Designing a nanobody against a Lactococcus KilAC domain protein

The target is a phage antirepressor KilAC domain-containing protein from Lactococcus.

Target sequence: MLESPDDILITQIAQDYGFSAVKFNRILNELRIQQKVNKQWVLYSRYMGKGYIGSRTQNYVDSKGQERTSITTTWKQKGRKFLYETLKKHGYLPLVEQDDLAS

Starting nanobody, numbered sequentially along the chain: EVQLVESGGGLVRAGGSLRLSCAASLRISSFRAITVGWFRQDPGKEREFVAAITILFGTTSYPDSVKGRFTISKDNARNAVYLQMNNLKPEDTAVYYCAVGRGLLREPEDVKYWGQGTQVTVSS

Modelled complex:
Amino acid sequence: MLESPDDILITQIAQDYGFSAVKFNRILNELRIQQKVNKQWVLYSRYMGKGYIGSRTQNYVDSKGQERTSITTTWKQKGRKFLYETLKKHGYLPLVEQDDLAS
Amino acid sequence: EVQLVESGGGLVRAGGSLRLSCAASLRISSFRAITVGWFRQDPGKEREFVAAITILFGTTSYPDSVKGRFTISKDNARNAVYLQMNNLKPEDTAVYYCAVGRGLLREPEDVKYWGQGTQVTVSS
């Protein structure tokens, strides 16, 4: 399985909207896109298996010299498009697309 | 600066109806990522989310406490947003504030501009 260069982390998507990852994950939870299970964000079942997310694996050696694996959720292009359309419907746009609310 | 002016508050008996209006100084239809909503506040408490509508798609949301009784709507031609409140209960008594911000508009921290408020009093 090859990692796609277009797969990105939730933190990178959140930055496009001007949010921290913490705030952005809460927004996605409020929209019932994802829920927190055992300290991890997972998609609700209706969104699973649709090609929205993938995984990124990193190996490292801990302070005790043991090899360990870190697995992080990534967002594929199809999932990012889904997020964009859903967020737009609920009043969120990326920073570059946002209107100025000043008088 | 955006100015929001509420109207339509007053005294009503339980079971009755009121319609609140919010007029804005900006043309709300010119913005794609703007949400208009209503919050309410009892003395000494934080403002509580009541209803929101997104301007671009007209997506509405309500807490369970008012769902089925309150309806938010917009009128782009009159540059106004309305809150129709039916089957009012004494616990709906509060100062109601029009609010503008982006996104879900669920918490006071999401609000960028507030109106001055209008009193709604529901007598038992």
């Amino acid at each position: 399985m090859l990692e796609s260069p277009d797969d990105i982390l939730i933190t990178q998507i959140a930055q496009d909207y001007g949010f921290s990852a913490v705030k952005f994950n809460r927004i996605l939870n409020e929209l019932r896109i994802q829920q927190k299970v055992n300290k991890q964000w997972v998609l609700y079942s209706r969104y699973m298996g649709k090609g929205y997310i993938g995984s990124r694996t990193q190996n490292y050696v801990d302070s005790k010299g043991q090899e360990r694996t870190s697995i992080t959720t990534t967002w594929k292009q199809k999932g990012r498009k889904f997020l964009y359309e859903t967020l737009k419907k609920h009043g969120y746009l990326p920073l570059v697309e946002q209107d100025d609310l000043a008088s | 600066e955006v100015q929001l002016v509420e109207s339509g508050g007053g005294l009503v008996r339980a079971g009755g109806s009121l319609r609140l209006s919010c007029a804005a100084s900006l043309r709300i239809s010119s913005f794609r990522a703007i949400t208009v909503g209503w919050f309410r506040q009892d003395p000494g408490k934080e403002r509580e989310f009541v209803a929101a509508i997104t301007i671009l798609f007209g997506t509405t949301s309500y807490p369970d406490s008012v769902k089925g009784r309150f309806t938010i709507s917009k009128d782009n031609a009159r540059n106004a947003v309305y809150l129709q409140m039916n089957n009012l209960k004494p616990e709906d008594t509060a100062v109601y504030y029009c609010a503008v911000g982006r996104g879900l508009l669920r918490e006071p921290e999401d609000v960028k501009y507030w109106g001055q408020g209008t009193q709604v009093t529901v007598s038992s």

All structures and binding effects described here are computed rather than measured.

1. Mutations p.Leu26Trp and p.Gly103Gln — predicted effect: strongly unfavorable for binding. In the starting design, binder Leu26 in CDR1 grazes target Leu101, while binder Gly103 in CDR3 shares a backbone hydrogen bond with target Gly91. The variant cannot be placed reliably on the target, perhaps because such closely paired backbones leave no room for glutamine. The starting design remains the current lead.

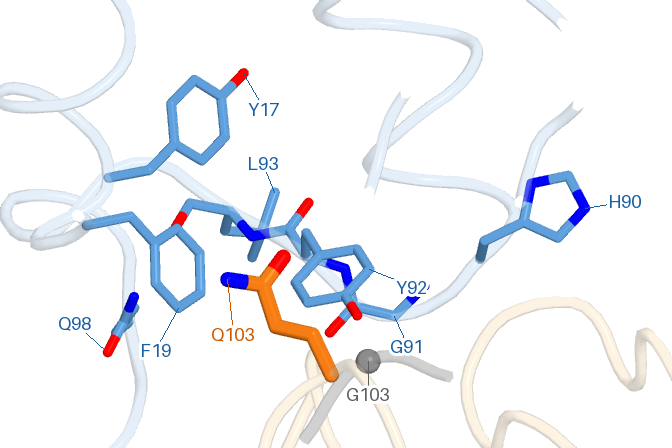
The p.Gly103Gln variant laid onto the starting pose, with the old residue gray, the new side chain orange and target residues, including His90, Gly91 and Tyr92, blue. These views use one predicted model apiece and draw its polar contacts as dashes; only those that persist from model to model count as bonds in the text.

2. Bearing p.Leu56Trp and p.Asp110Glu, the binder is predicted to bind less strongly. In CDR2, tryptophan loses leucine's marginal contact with target Lys88. In CDR3, glutamate preserves the salt bridge to target Lys23, but nearby binder Tyr113 stops packing against target Leu101. The longer acid may shift the loop even while keeping its partner. Neither mutation is kept.

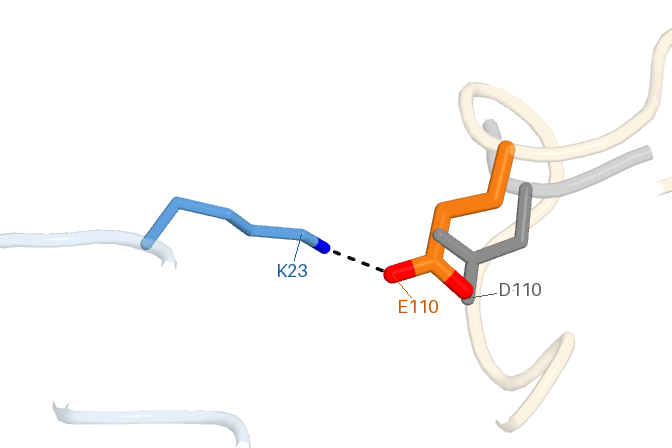
Mutation p.Asp110Glu beside target Lys23.

3. Per the model, p.Phe31Tyr with p.Thr59Asp probably impairs recognition of the target. Either aromatic ring in CDR1 rests against target Asp99 and Leu101. In CDR2, however, aspartate loses threonine's hydrogen bond to the backbone of target Lys89 and only brushes the surface. Replacing a hydroxyl with an unpaired charge is the likelier cost. The current lead stands.

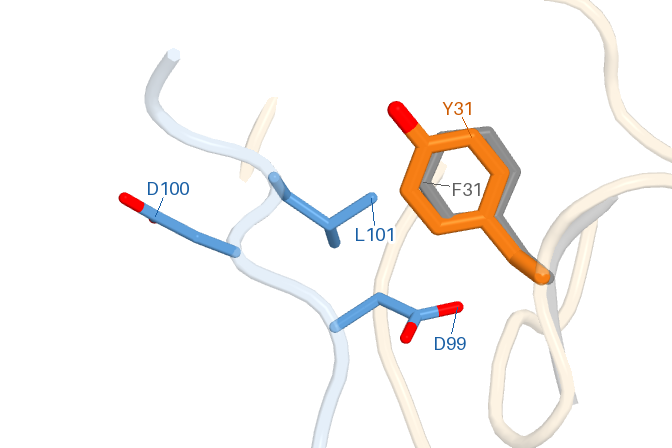
Mutation p.Phe31Tyr with target Asp99, Asp100 and Leu101.

4. Mutations p.Ile34Val and p.Gly103Thr — predicted effect: strongly unfavorable for binding. Binder Ile34 in CDR1 lies against target Leu101 in the current lead, and valine offers less hydrophobic surface. Threonine adds a branched side chain where the binder backbone meets target Gly91. Either change could explain why no dependable complex emerges, and both are dropped.

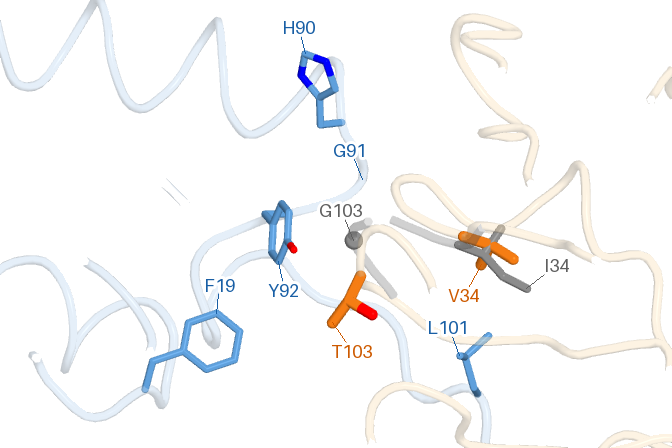
Mutations p.Gly103Thr and p.Ile34Val with target Gly91, Tyr92 and Leu101.

5. Bearing p.Thr54Asn and p.Leu104Met, the binder is expected to bind far less strongly. Binder Thr54 in CDR2 normally bonds to the backbone of target Lys89 and touches target His90. Binder Leu104 in CDR3 nestles among target Glu30, Leu31, His90 and Tyr92, where flexible methionine may fit less well. The variant's placement is too uncertain to separate the effects, and it is discarded.

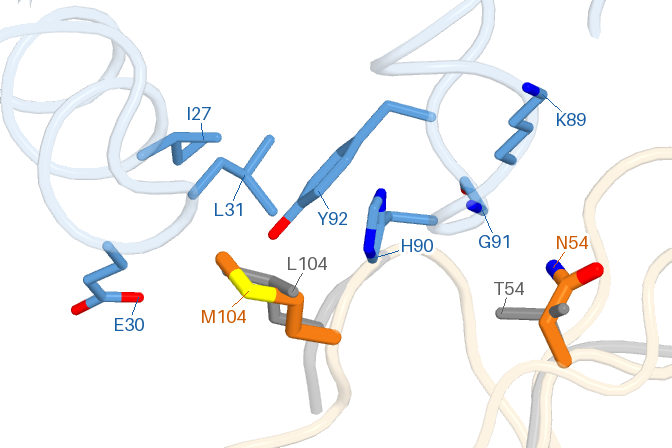
Mutations p.Leu104Met and p.Thr54Asn with target Leu31, Lys89, His90 and Tyr92.

6. Per the model, p.Glu109Asp with p.Tyr113Trp probably leaves recognition about the same. Both lie in CDR3. The shorter acid loses its salt bridge to target Lys23, while tryptophan keeps tyrosine's packing against target Leu101 without the hydrogen bond to its backbone. These polar contacts appear dispensable, unless the larger ring compensates. The current lead is retained.

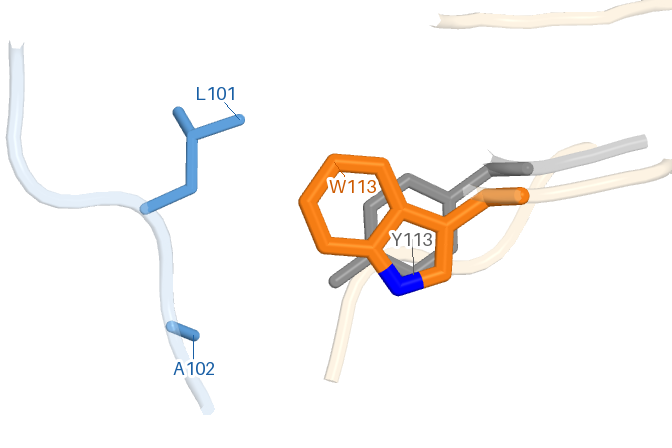
Mutation p.Tyr113Trp beside target Leu101 and Ala102.

7. Mutations p.Arg102Trp and p.Gly103Leu — predicted effect: strongly unfavorable for binding. In the current lead, binder Arg102 leans on target Gln98, next to the glycine that bonds to target Gly91. Adjacent bulky, hydrophobic side chains plausibly prevent this close approach of CDR3. No credible binding geometry results, and the pair is rejected.

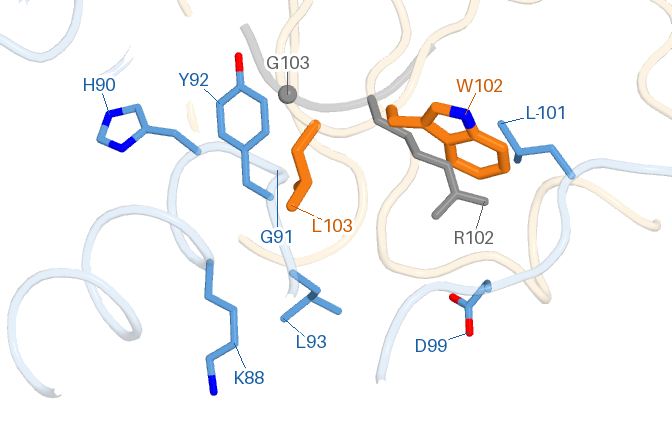
The p.Arg102Trp and p.Gly103Leu variant laid onto the earlier pose, with target Gly91, Leu93, Asp99 and Leu101.

8. Bearing p.Thr59Ile and p.Glu107Trp, the binder is predicted to bind more strongly. Binder Glu107 in CDR3 has no stable partner, whereas tryptophan lies across target Lys23, Arg26, Ile27 and Glu30. This helical face suits a broad ring because its charged residues also offer hydrocarbon stems. Binder Leu104 gains contact with target Ile27, and binder Glu109 forms a salt bridge to target Arg26. In CDR2, isoleucine trades a hydrogen bond for packing against target Lys89. Their separate contributions are unknown, and both mutations enter the current lead.

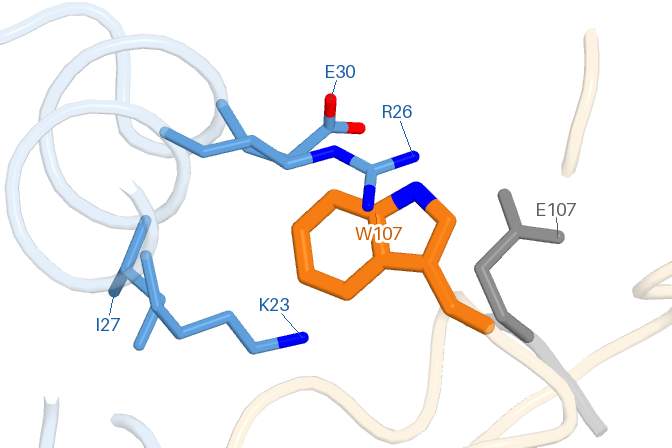
Mutation p.Glu107Trp with target Lys23, Arg26, Ile27 and Glu30.

9. Per the model, p.Leu26Thr with p.Gly103Tyr probably impairs recognition severely. The variant has no reliable bound position. Since binder Leu26 only skims target Leu101, the likelier cause is an aromatic ring crowding the backbone contact with target Gly91. Neither mutation is carried forward.

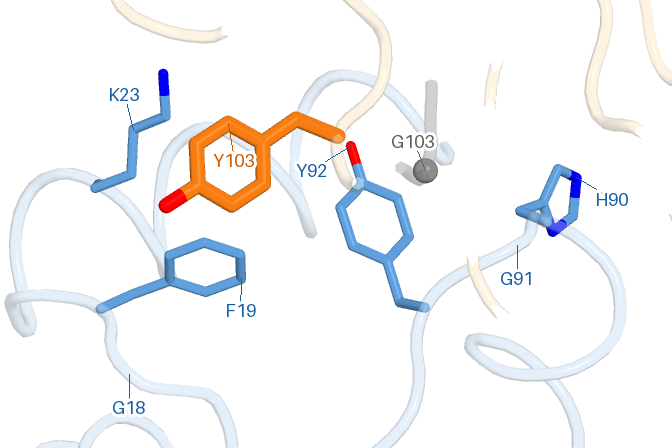
Mutation p.Gly103Tyr with target Phe19, His90, Gly91 and Tyr92.

10. Mutations p.Phe31Ser and p.Gly103Ser — predicted effect: strongly unfavorable for binding. The first removes the ring that meets target Asp99 and Leu101, and the second adds a small side chain opposite target Gly91. The complex again becomes uncertain. Even serine may be too large at binder position 103, or the loop may need backbone angles that favor glycine. The current lead is unchanged.

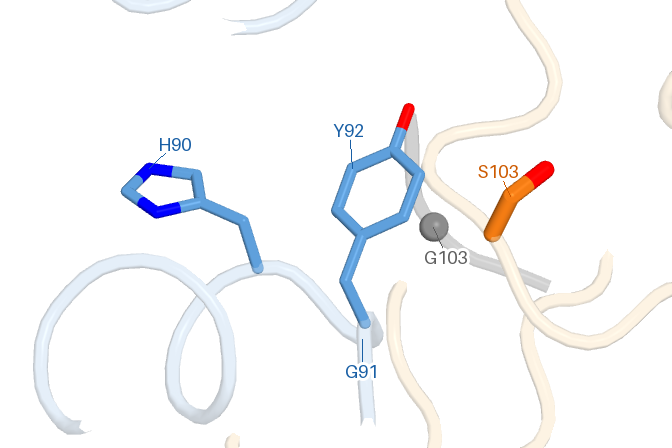
Mutation p.Gly103Ser with target His90, Gly91 and Tyr92.

11. Bearing p.Phe57Tyr and p.Leu104Tyr, the binder is expected to bind far less strongly. In the current lead, binder Phe57 in CDR2 rests on target Lys89, and binder Leu104 fits among target Ile27, Glu30, Leu31, His90 and Tyr92. That partly hydrophobic hollow may not accept a long ring with a polar tip. No convincing complex forms, and both mutations are dropped.

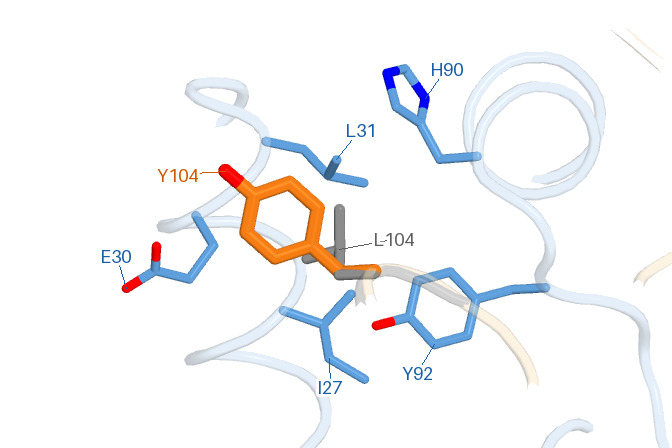
Mutation p.Leu104Tyr with target Ile27, Leu31 and Tyr92.

12. Per the model, p.Phe31Gly with p.Ala33Ile probably enhances recognition. In CDR1, isoleucine extends alanine's contact with target Leu93 to target Lys88 and Gly91. Glycine gives up the ring's packing, but neighboring binder Arg32 leaves target Leu93, Glu97 and the like-charged Lys88 and bonds to the backbone of target Asp100 and Leu101. Framework residue Val2 also reaches target Ala102. Added flexibility and fuller packing may together let the loop settle differently. Both mutations join the current lead.

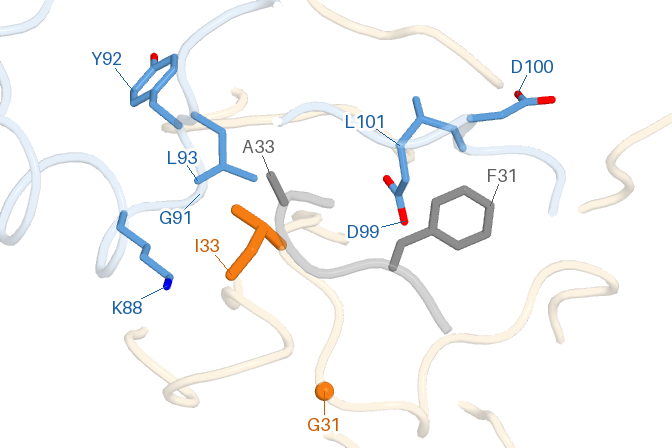
Mutations p.Ala33Ile and p.Phe31Gly with target Lys88, Gly91, Leu93, Asp99 and Leu101.

13. Mutations p.Phe57Leu and p.Arg106Ser — predicted effect: strongly unfavorable for binding. Leucine still meets target Lys89, but serine in CDR3 cannot reproduce arginine's salt bridge to target Glu30. Binder Arg32 also loses its bond to the backbone of target Leu101. The missing charge pair is a plausible cause, although losing the ring may contribute. The pair is rejected.

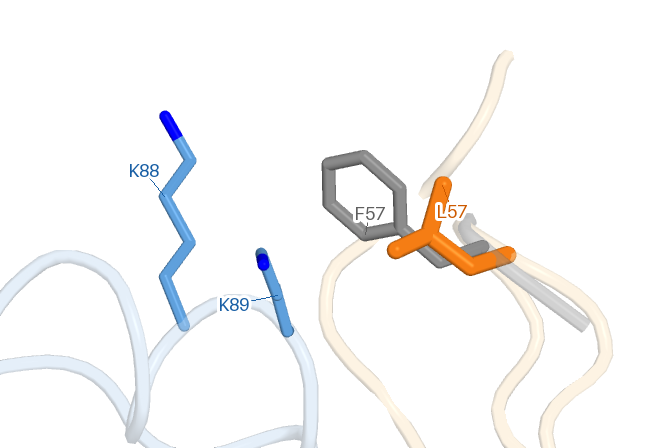
Mutation p.Phe57Leu beside target Lys88 and Lys89.

14. Bearing p.Leu104Phe and p.Arg106Asn, the binder is predicted to bind far less strongly. Phenylalanine puts a rigid ring where leucine fits against target Ile27, Leu31 and Tyr92, while asparagine removes the charge facing target Glu30. These changes may jointly unseat CDR3, since the variant cannot be positioned with confidence. The current lead stands.

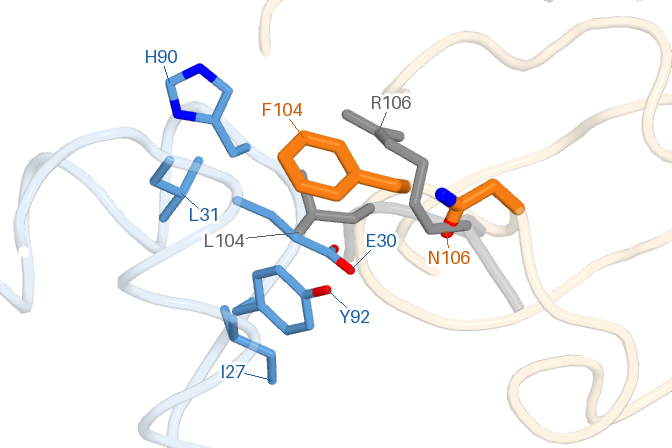
Mutations p.Leu104Phe and p.Arg106Asn with target Ile27, Glu30, Leu31 and Tyr92.

15. Per the model, p.Arg32Ser with p.Phe57Tyr probably impairs recognition. Binder Arg32 forms a salt bridge with target Asp99 and bonds to the backbone of target Asp100, Leu101 and Ser103. Serine keeps none of this, and binder Arg102 also loses its bridge to target Asp99. Tyrosine preserves packing against target Lys89, suggesting that p.Leu104Tyr is the more disruptive change in trial 11. Neither mutation is kept.

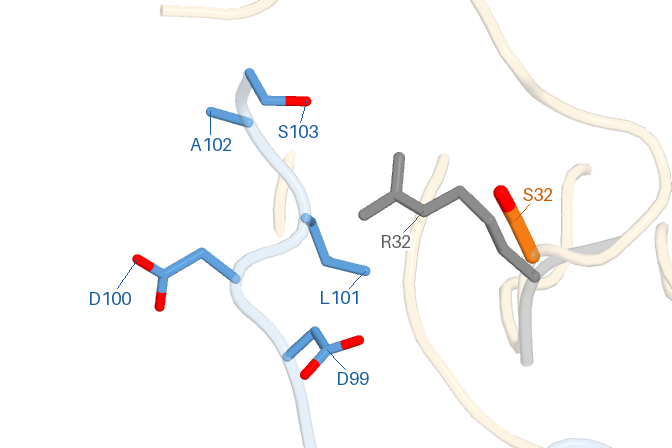
Mutation p.Arg32Ser with target Asp99 through Ser103.

16. Mutations p.Leu104Ala and p.Lys112Tyr — predicted effect: strongly unfavorable for binding. Alanine would leave the hollow at target Ile27, Leu31 and Tyr92 largely empty, while tyrosine adds bulk where CDR3 touches target Leu101. No reliable complex emerges, and the variant is discarded. With smaller, larger and more flexible replacements all faring poorly, leucine's particular shape appears to matter.

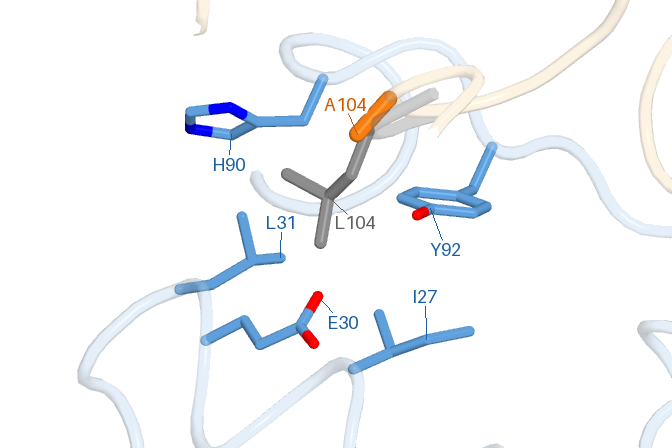
Mutation p.Leu104Ala with target Ile27, Leu31 and Tyr92.

17. Bearing p.Arg102Leu and p.Arg106Lys, the binder is expected to bind less strongly. Lysine maintains the salt bridge to target Glu30. Leucine still touches target Gln98 but loses arginine's polar bonds to target Gln98 and Asp99 and its packing against target Leu101. Binder Arg32 and Val2 also lose contacts nearby, suggesting that the CDR1 and CDR3 arginines hold the target's tail cooperatively. The current lead is retained.

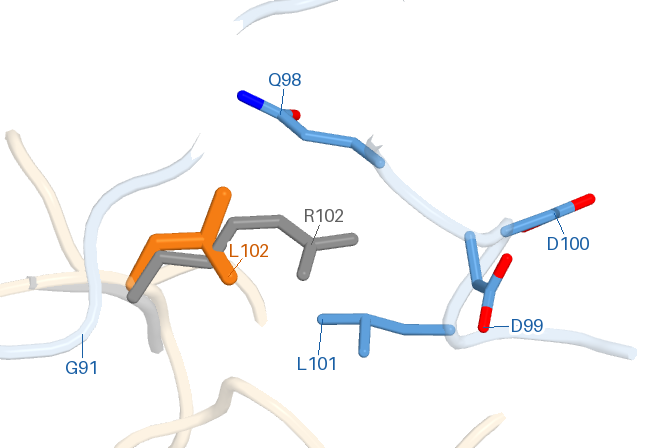
Mutation p.Arg102Leu with target Gln98, Asp99 and Leu101.

18. Per the model, p.Ile33Ala with p.Trp107Glu probably impairs recognition severely. Both restore starting residues. Alanine no longer reaches target Lys88, and glutamate abandons the helical face at target Lys23, Arg26 and Glu30. Binder Arg32 and Ile34 lose contacts too, and new packing by binder Val2 and Leu56 evidently fails to compensate. The larger hydrophobic residues stay in the current lead.

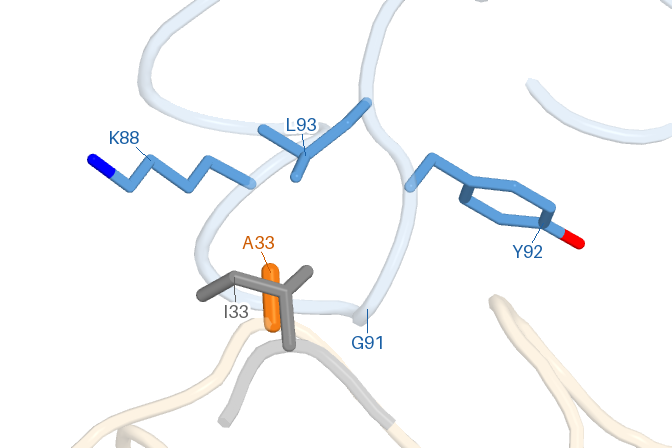
Mutation p.Ile33Ala with target Lys88, Gly91 and Leu93.

19. Mutations p.Leu56Arg and p.Lys112Asn — predicted effect: favorable for binding. Asparagine retains lysine's packing against target Leu101, while arginine replaces a marginal contact with a potentially repulsive charge near target Lys88. These local contacts do not explain the gain. It may be indirect, as binder Arg27 gains a backbone hydrogen bond with target Ser103 and binder Phe57 now reaches target Lys88. Both mutations are kept.

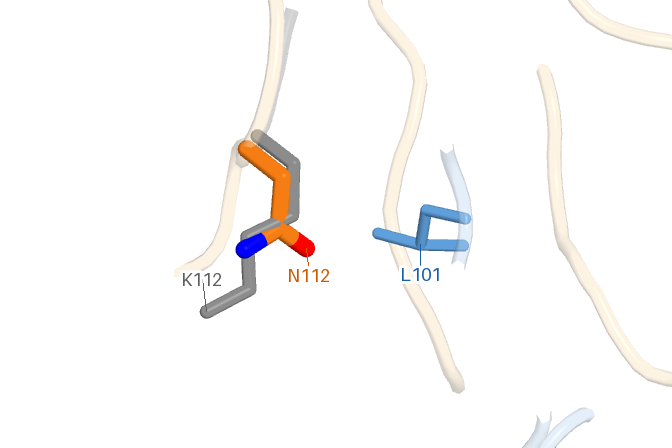
Mutation p.Lys112Asn beside target Leu101.

The best design overall carries p.Phe31Gly, p.Ala33Ile, p.Leu56Arg, p.Thr59Ile, p.Glu107Trp and p.Lys112Asn. Its interface is modelled with confidence, and its predicted binding is far better than that of the starting nanobody.

Final sequence: EVQLVESGGGLVRAGGSLRLSCAASLRISSGRIITVGWFRQDPGKEREFVAAITIRFGITSYPDSVKGRFTISKDNARNAVYLQMNNLKPEDTAVYYCAVGRGLLRWPEDVNYWGQGTQVTVSS

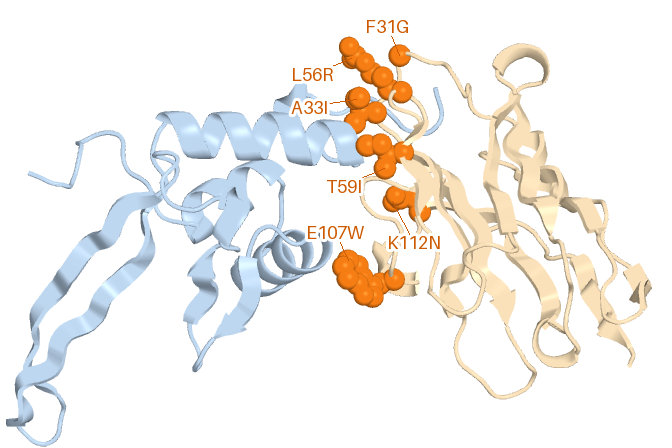
The whole final complex, with the target pale blue, the binder pale orange and side chains that differ from the start as orange spheres.

The predictions favor a binder whose CDR3 fits closely around target Gly91 and Tyr92 and the adjacent helix. That means glycine at binder position 103 for the backbone contact, leucine at 104 for the hydrophobic hollow, a positive charge at 106 opposite target Glu30, and a broad ring at 107 across the helical face. They also favor arginines at binder positions 32 and 102 to hold the target's acidic tail, isoleucine at 33 against target Leu93, and hydrophobic side chains at 57 and 59 along target Lys89. Binder positions 31, 109, 112 and 113 appear more tolerant.

The changes to avoid, by these predictions, are adding a side chain at binder position 103, reshaping binder Leu104, removing the positive charges that face target Glu30 and Asp99, and placing an acid at binder position 59 or 107. Because every trial changes two residues together, each preference for a single position remains an inference.